# Substitutions at the interface of a minibinder and CheW

## The strand-pairing interface

The starting design is an 85-residue minibinder that lays its first β-strand against strands of CheW, a chemotaxis protein from Bacillaceae. All structures and binding effects described here are computed and would have to be confirmed by experiment.

Target sequence: MEQNIKCVVIKLHNEQFGIDIHQVRSIERLQSITVIPQTPSYVKGIVNLRGNVIPVIDLCQRLSMESSSYTDQTRLVVVTVKEIDVGLIVDAANEVMDISREQIQPTPTITQDKKINFLYGIAKLENQILILLDVEKLLSNDDVIHLEQLKELKENLGEGDEL

Starting design: GVVIRVGGYLVQIDLDKEEAKFFFVHIEETEEDKKADKELDKIVREKVKEVKKSNLSDEEKYDKIMDFAEEQMKNNPIMGKFYNN

Computed backbone of the complex, before any changes:
Amino acid sequence: MEQNIKCVVIKLHNEQFGIDIHQVRSIERLQSITVIPQTPSYVKGIVNLRGNVIPVIDLCQRLSMESSSYTDQTRLVVVTVKEIDVGLIVDAANEVMDISREQIQPTPTITQDKKINFLYGIAKLENQILILLDVEKLLSNDDVIHLEQLKELKENLGEGDEL
Amino acid sequence: GVVIRVGGYLVQIDLDKEEAKFFFVHIEETEEDKKADKELDKIVREKVKEVKKSNLSDEEKYDKIMDFAEEQMKNNPIMGKFYNN
């Protein structure tokens, strides 16, 4: 494969990660989140983006990293996972980089002990290492079902209230 | 810098580097589309240079540039067709 991969470079705490731009639907400023109780701590709730209800997770919490306070740089990165759109809260989205497949190394064997099962690969750049996330691995099938149910719940409540 | 959605694109703006780049994220672009992207890059990059000189906060500068980028995309005869994506 000779194709380059375009990655959106995001910041999580003090670390930089890459997400394949083809998995990204949009990048938004963080908006008011409607909190839904009794969800995993990394599920923050839902947001309304131009009439679309999007479930939202805190990506630092999903990756077992220390959370940061939200700031003006905080972004909601909307990705499509298993046919639903999900918003990933990240500390910043800073640039888009072209990465050649030759720069990507496979995940190390040590990550196979299930502590780091969300990597697509590791890109070696001239002055940094960029950890490439596979957003499909961030959510289990059960996670997707629960997030889709949250989206449908909010949409039904909005429609029902008008009548 | 900052990467954010404008219409059917992601736009990278960098005040320090005086850069603007549009990335179409849905469909493979034709050569005509790529030419239009480069035209938008150039137009918005000039706006970045203008806004950088202002006394606004960085947040206000990025907001102003993003609003300008959206207007330019809507009014572009080639790229405006992708605005609502």

Target residues are labelled CheW throughout; all others belong to the binder. Val2, Val3 and Arg5 make backbone hydrogen bonds to CheW Asn94, Ala93 and Ile27, respectively. Val3, Leu10, Phe23 and Val25 cover a hydrophobic patch formed by CheW Ile21, Ile27 and Val96. On the second helix, Asp63 forms a salt bridge with CheW Arg29.

## The first strand and its neighbors

The first mutant, Ile4Glu, replaces a first-strand side chain that rests against CheW Glu28 and Arg29. Predicted binding is stronger, and the substitution is kept. Glu4 forms salt bridges with CheW Arg29 and Arg75, suggesting that a carboxylate suits this basic site better than a hydrocarbon does.

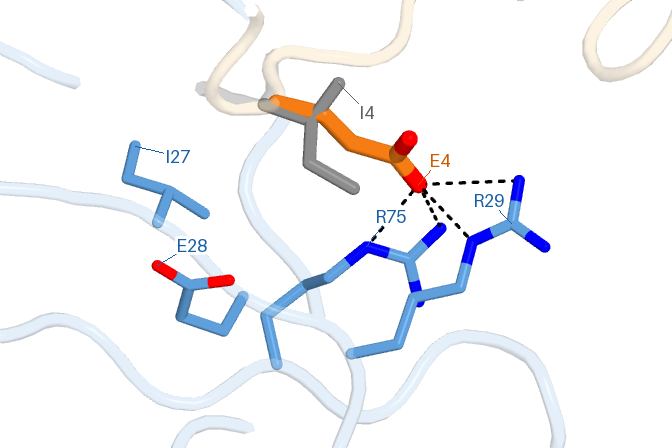
Ile4Glu, with the old side chain in gray, the new one in orange, and CheW Ile27, Glu28, Arg29 and Arg75 in blue. In every panel, a dashed line is a polar contact in that particular model; a bond that most other predictions lack is treated as absent in the text.

Val2Phe+Leu10Phe enlarges the valine paired with CheW Asn94 and a second-strand leucine touching CheW Ile21, Ser26 and Ile27. Predicted affinity is lower than for the best design so far, and the pair is dropped. Phe10 reaches CheW Val8, Val24 and Val96, but Phe2 only grazes the target. The binder shifts, gaining hydrogen bonds elsewhere while losing those to CheW Ala93 and Asn94. The added bulk may displace the first strand.

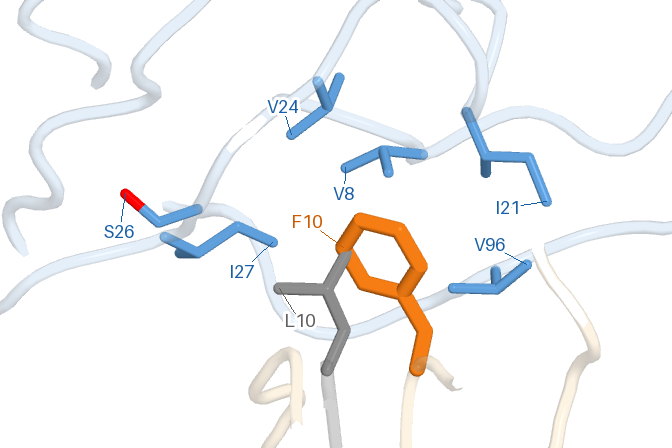
Leu10Phe among CheW Val8, Ile21, Val24, Ile27 and Val96.

Val2Arg+Gln12Asp+Asp63Asn alters the same valine, a second-strand glutamine that contacts CheW Glu95 and the backbone of CheW Val96, and the aspartate paired with CheW Arg29. The combination is predicted to be strongly deleterious and is discarded. No reliable binding pose emerges. Repulsion between Asp12 and CheW Glu95 could contribute, as could the loss of charge at position 63.

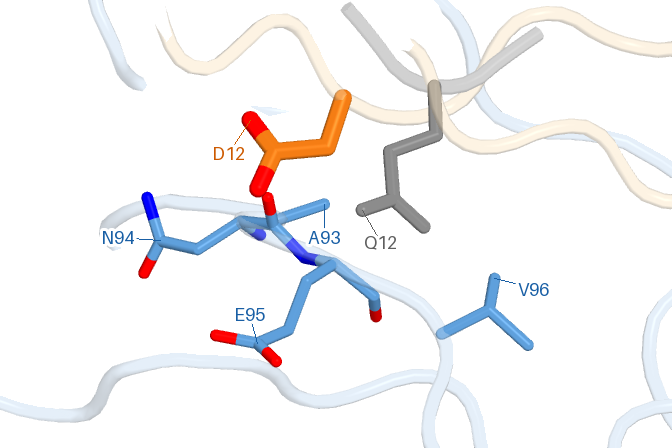
Gln12Asp laid onto the earlier design's pose, beside CheW Asn94, Glu95 and Val96.

Val2Ala+Val3Leu+His26Asn changes two first-strand valines and a loop histidine that brushes CheW Arg25. Val3 sits among CheW Ile27 and Ala93 to Val96. Predicted binding is much weaker, so none is retained. The binder cannot be placed with confidence, perhaps because alanine and leucine both favor a β-strand less than valine does.

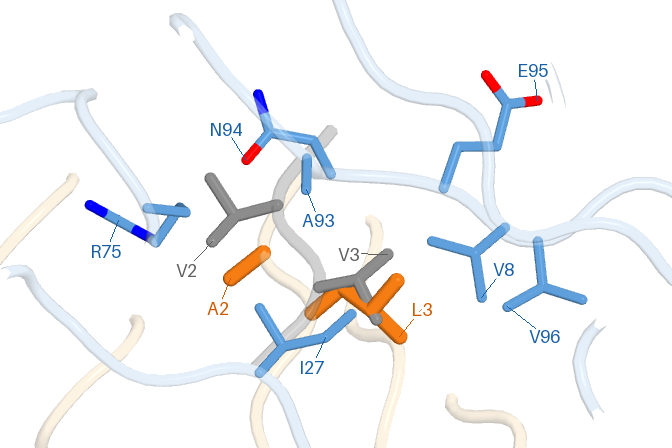
Val2Ala+Val3Leu near CheW Ile27, Ala93, Asn94 and Val96.

Val3Leu+Gln12Asp+Glu59Ser combines changes to two residues touching CheW Glu95 with replacement of a second-helix glutamate near CheW Asp72. It is computed to be highly unfavorable and is set aside. The model settles on no clear complex. Any relief of repulsion at position 59 is presumably outweighed by one or both strand substitutions.

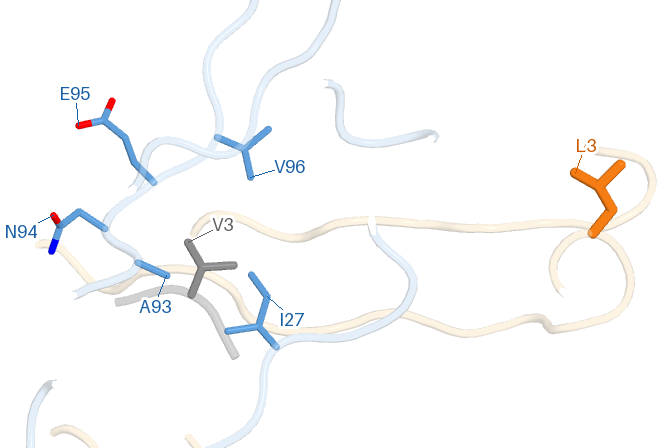
Val3Leu laid onto the earlier design's pose, with CheW Ile27, Ala93, Glu95 and Val96.

Glu4Phe+Arg5Val+Phe23Ala replaces the partner of CheW Arg29 and Arg75, the arginine bridged to CheW Glu28, and a third-strand ring against CheW Lys6, Ile21 and Val96. Predicted affinity is far lower, and the mutant is dropped. No dependable pose remains, plausibly because salt bridges and hydrophobic cover are removed together.

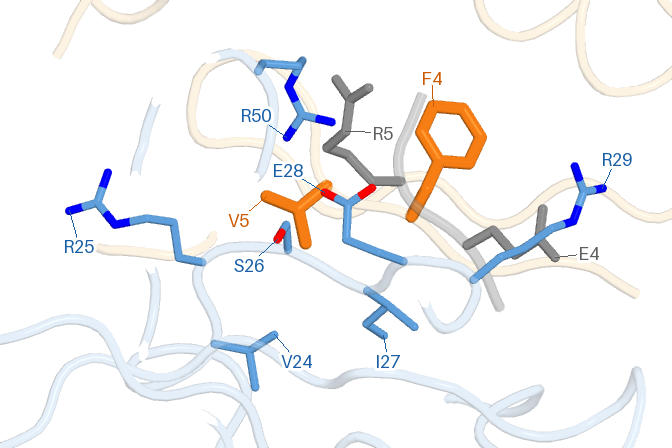
Glu4Phe+Arg5Val alongside CheW Ser26, Ile27, Glu28, Arg29 and Arg50.

## The sheet face and its edges

Glu19Ile+Phe23His+Val25Leu changes that same ring, a third-strand glutamate with no lasting target contact, and a loop valine against CheW Ile21. The set is predicted to be beneficial, and all three are carried forward. His23 still touches CheW Ile21 and Val96, Leu25 lightly meets CheW Val24 and Arg25, and Gln12 gains packing against CheW Val96. These small rearrangements do not clearly explain the gain.

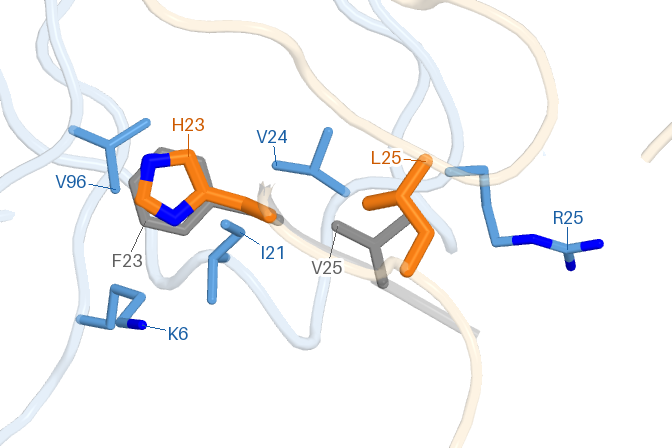
Phe23His+Val25Leu with CheW Lys6, Ile21, Val24, Arg25 and Val96.

Arg5His replaces a side chain that, in the best design so far, hydrogen-bonds to CheW Ser26 and forms a salt bridge with CheW Glu28, although it lies near the like-charged CheW Arg50. Predicted binding is much weaker, and arginine stays. His5 touches CheW Ser26 and Ile27 but loses those polar interactions and the backbone bond to CheW Ile27. A short, largely neutral ring appears to be a poor substitute for a long, flexible cation here.

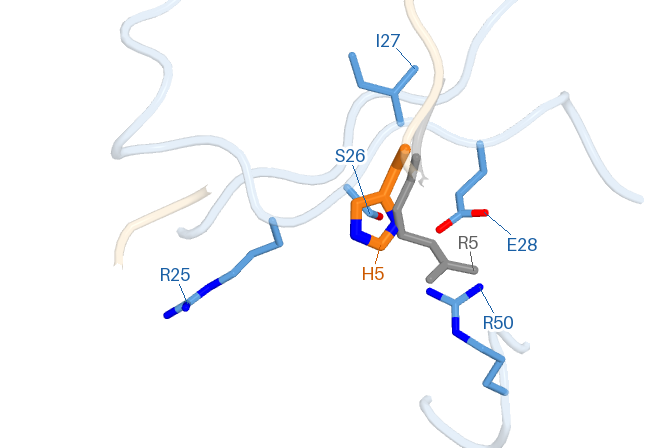
Arg5His beside CheW Ser26, Ile27, Glu28 and Arg50.

Leu10Val shortens the second-strand residue that spans CheW Ile21 and Ile27. The substitution is computed to be strongly unfavorable and is not kept. Val10 reaches only CheW Ile27, which Val3 no longer touches. The smaller side chain probably leaves the hydrophobic patch underpacked.

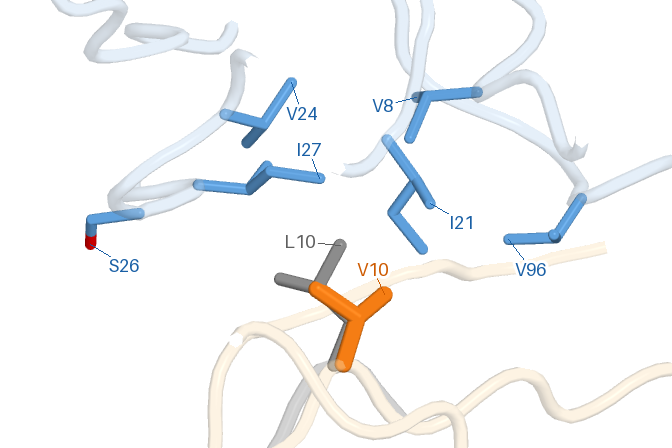
Leu10Val facing CheW Val8, Ile21, Val24 and Ile27.

Gly1Tyr+His23Leu+Glu59His alters the terminal glycine, whose backbone bonds to CheW Asn94, the histidine against CheW Ile21 and Val96, and the glutamate near CheW Asp72. Predicted affinity is far lower, and the set is discarded. Tyrosine might crowd the start of the strand, but with no trustworthy pose the cause is unresolved.

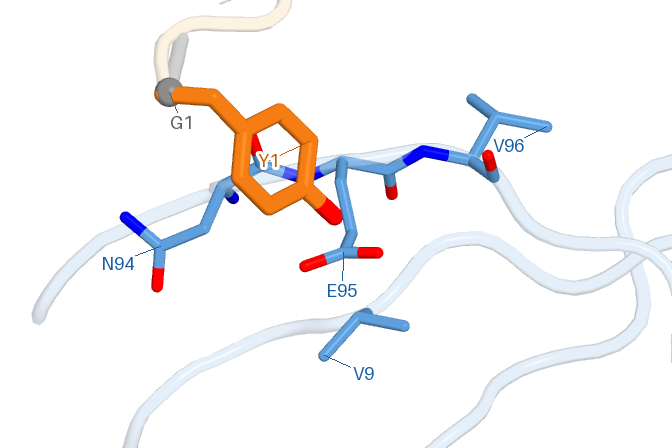
Gly1Tyr laid onto the earlier design's pose, near CheW Val9, Asn94, Glu95 and Val96.

## The helices and the hydrophobic patch

Asp37Ala+Glu59Ser removes two acids, one on the first helix with no persistent target contact and the other beside CheW Asp72. Predicted binding is stronger, and both substitutions join the best design so far. Ser59 hydrogen-bonds to CheW Asp72, while His23 loses contact with CheW Ile21. Exchanging repulsion for a hydrogen bond is the likely benefit, although Ala37 may also contribute.

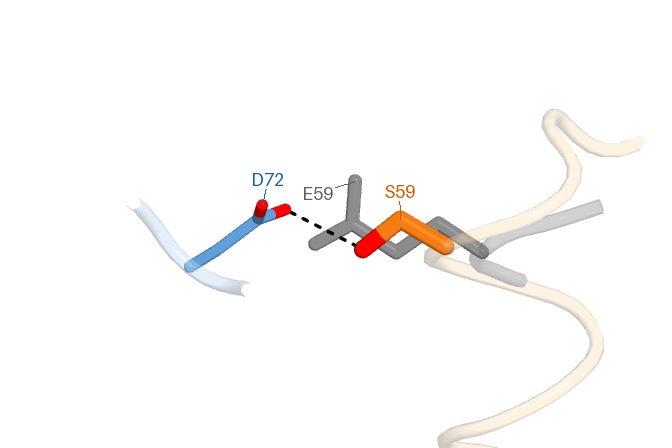
Glu59Ser next to CheW Asp72.

Val3Leu, now on its own, enlarges the valine nestled among CheW Ile27, Ala93, Glu95 and Val96. It is predicted to be deleterious, so valine remains. Leu3 keeps these neighbors and adds CheW Asn94, but Val2 loses its backbone bond to that residue and Gln12 comes away from CheW Val96. Leucine seems to fit at the expense of the adjacent strand pairing.

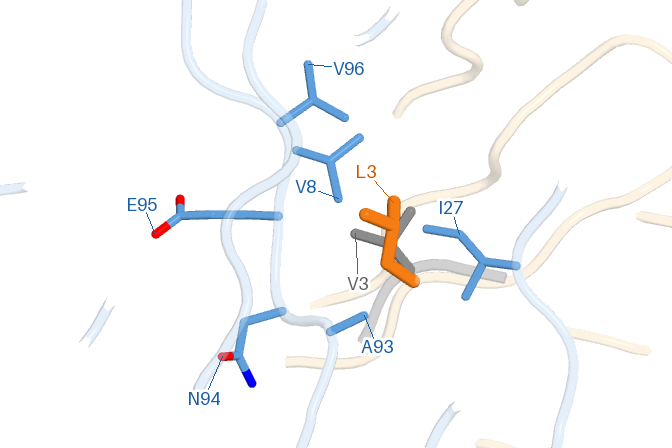
Val3Leu among CheW Ile27, Ala93, Asn94, Glu95 and Val96.

Leu10Val is applied to the updated design, where leucine still touches CheW Ile21 and Ile27. Predicted affinity is lower, though less sharply than before, and leucine is retained. Val10 again misses CheW Ile21. Leu25 now contacts that residue, but apparently does not make up for the shorter reach.

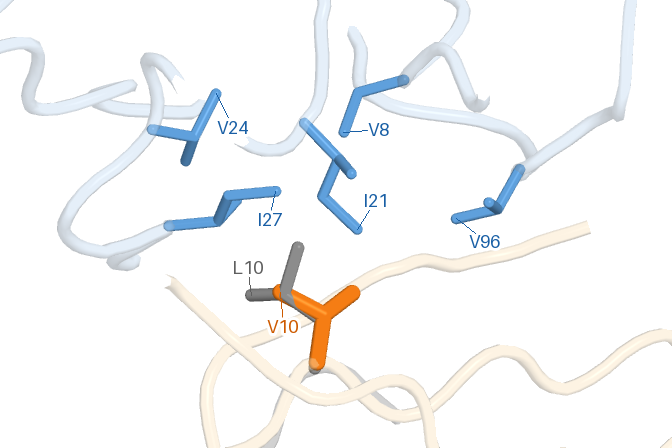
Leu10Val with CheW Val8, Ile21, Val24, Ile27 and Val96.

## The loop after the third strand and the polar rim

Gln12Met+Phe24Trp+His26Leu changes the glutamine against CheW Glu95 and Val96, a phenylalanine without stable target contact, and the loop histidine. At this stage His26 hydrogen-bonds to the backbone of CheW His22 and Val24 and leans on CheW Arg25. Predicted binding is much weaker, and the mutant is dropped. Met12 touches only CheW Glu95, and neither Trp24 nor Leu26 engages the target steadily. Loss of the loop's hydrogen bonds is one likely cost.

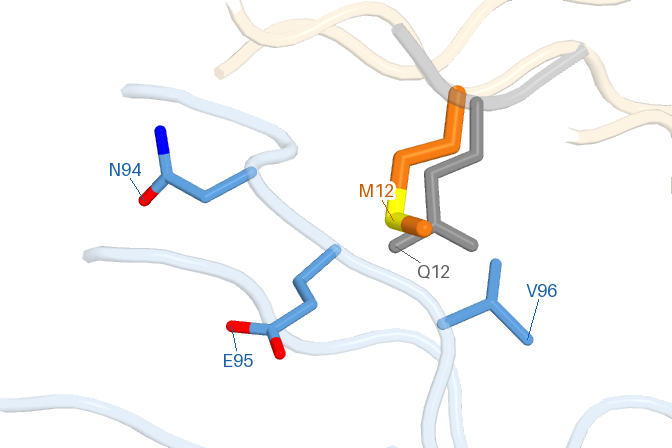
Gln12Met beside CheW Asn94, Glu95 and Val96.

His23Val+His26Ile places aliphatic residues at the third-strand contact with CheW Val96 and at the same hydrogen-bonding loop position. The pair is computed to be unfavorable, and both histidines stay. Val23 preserves the contact with CheW Val96, whereas Ile26 has no consistent partner. This again suggests that position 26 needs a polar side chain.

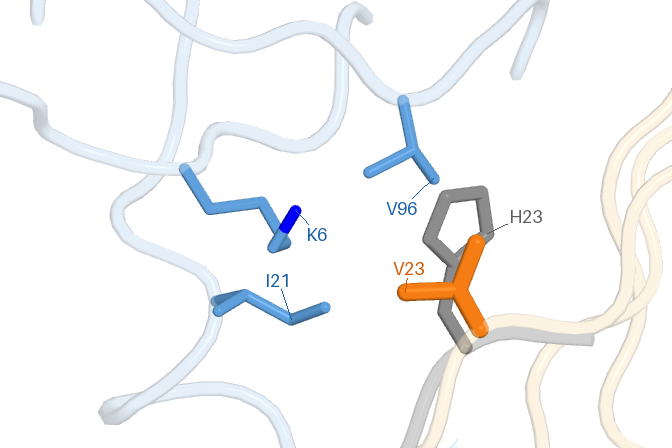
His23Val near CheW Lys6, Ile21 and Val96.

Gly1Tyr+Arg5Glu+His23Asn alters the glycine bonded to CheW Asn94, the arginine against CheW Ser26 and Arg50, and the histidine on CheW Val96. It is predicted to be severely deleterious and is set aside. No convincing complex is obtained. Glu5 might complement CheW Arg50 but could also repel CheW Glu28, and its effect cannot be separated from the others.

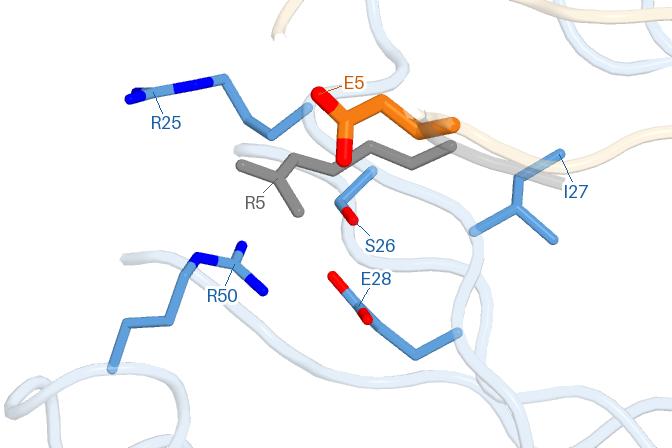
Arg5Glu laid onto the earlier design's pose, with CheW Ser26, Glu28 and Arg50.

Leu15Ile+Phe24Pro+His26Asn replaces two residues without lasting target contacts, in a loop and the third strand, and the histidine bonded to CheW His22 and Val24. Predicted affinity is higher, and all three are adopted. Asn26 keeps the hydrogen bond to the CheW Val24 backbone, Leu25 settles against that valine, and Pro24 skims CheW Ile21. Proline may help shape the loop while asparagine maintains a polar anchor, but no substitution is isolated here.

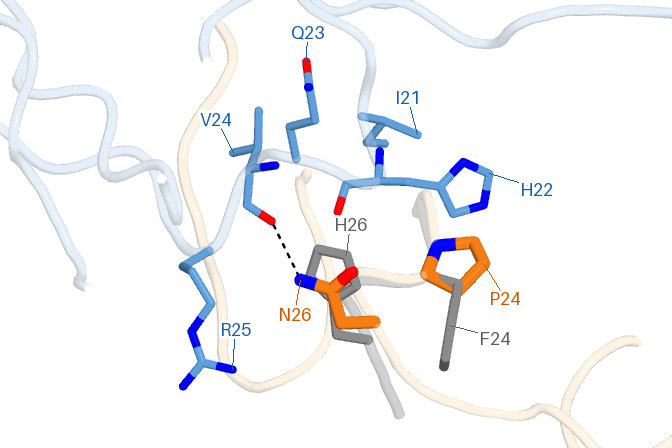
Phe24Pro+His26Asn alongside CheW Ile21, His22, Val24 and Arg25.

Arg5Lys exchanges one cation for another at a position that touches CheW Ser26, pairs with the CheW Ile27 backbone and lies near CheW Arg50. The change is predicted to be roughly neutral, and arginine is left in place. Lys5 reproduces these contacts, and neither residue bridges to CheW Glu28 in this background. Length, flexibility or positive charge therefore seems to matter more than the guanidinium group itself.

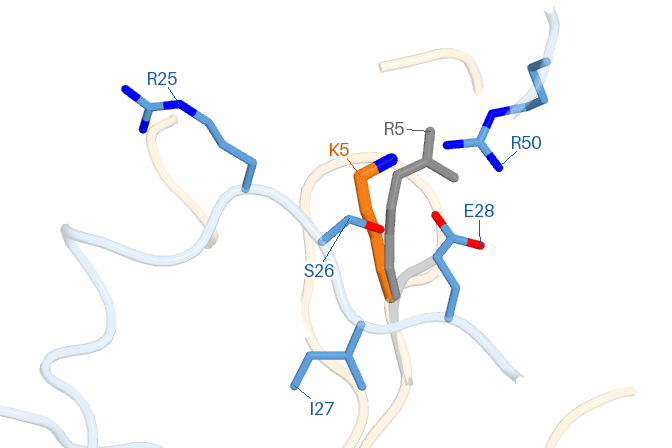
Arg5Lys beside CheW Ser26, Ile27, Glu28 and Arg50.

## The whole interface

The best design overall is Ile4Glu+Leu15Ile+Glu19Ile+Phe23His+Phe24Pro+Val25Leu+His26Asn+Asp37Ala+Glu59Ser. Its predicted binding is much stronger than that of the starting design, and its interface is modelled with confidence.

Final sequence: GVVERVGGYLVQIDIDKEIAKFHPLNIEETEEDKKAAKELDKIVREKVKEVKKSNLSDSEKYDKIMDFAEEQMKNNPIMGKFYNN

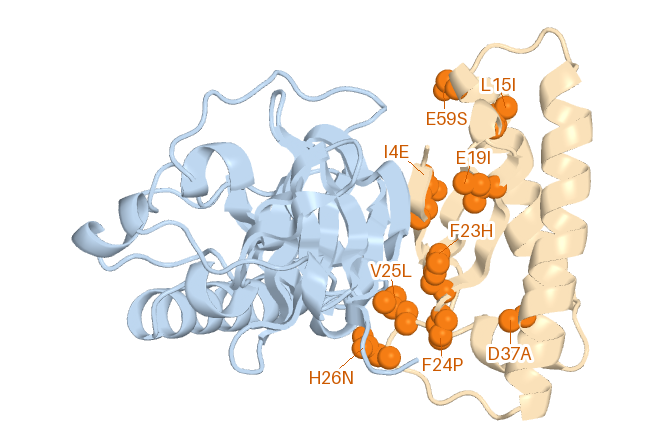
The final complex, with CheW in pale blue, the binder in pale orange, and side chains that differ from the start as orange spheres.

The predictions favor a binder whose first strand stays paired with CheW Ile27, Ala93 and Asn94. Single substitutions give the clearest preferences: a compact valine at position 3, an acid at position 4 for CheW Arg29 and Arg75, arginine or lysine at position 5, and a leucine at position 10 that reaches both CheW Ile21 and Ile27.

Combined substitutions more tentatively support Gly1, Val2, Gln12 and His23 around CheW Asn94 to Val96, and Asp63 opposite CheW Arg29. In the loop, they favor Leu25 and a hydrogen-bonding residue at position 26 against CheW Val24. A small, neutral polar residue appears preferable to an acid at position 59, although its hydrogen bond to CheW Asp72 does not persist in the final model.

The predictions argue against enlarging position 3, shortening position 10 or placing histidine at position 5. With less certainty, they also disfavor aromatic bulk at positions 1, 2 and 10, acids at positions 5 and 12, and aliphatic residues at position 26.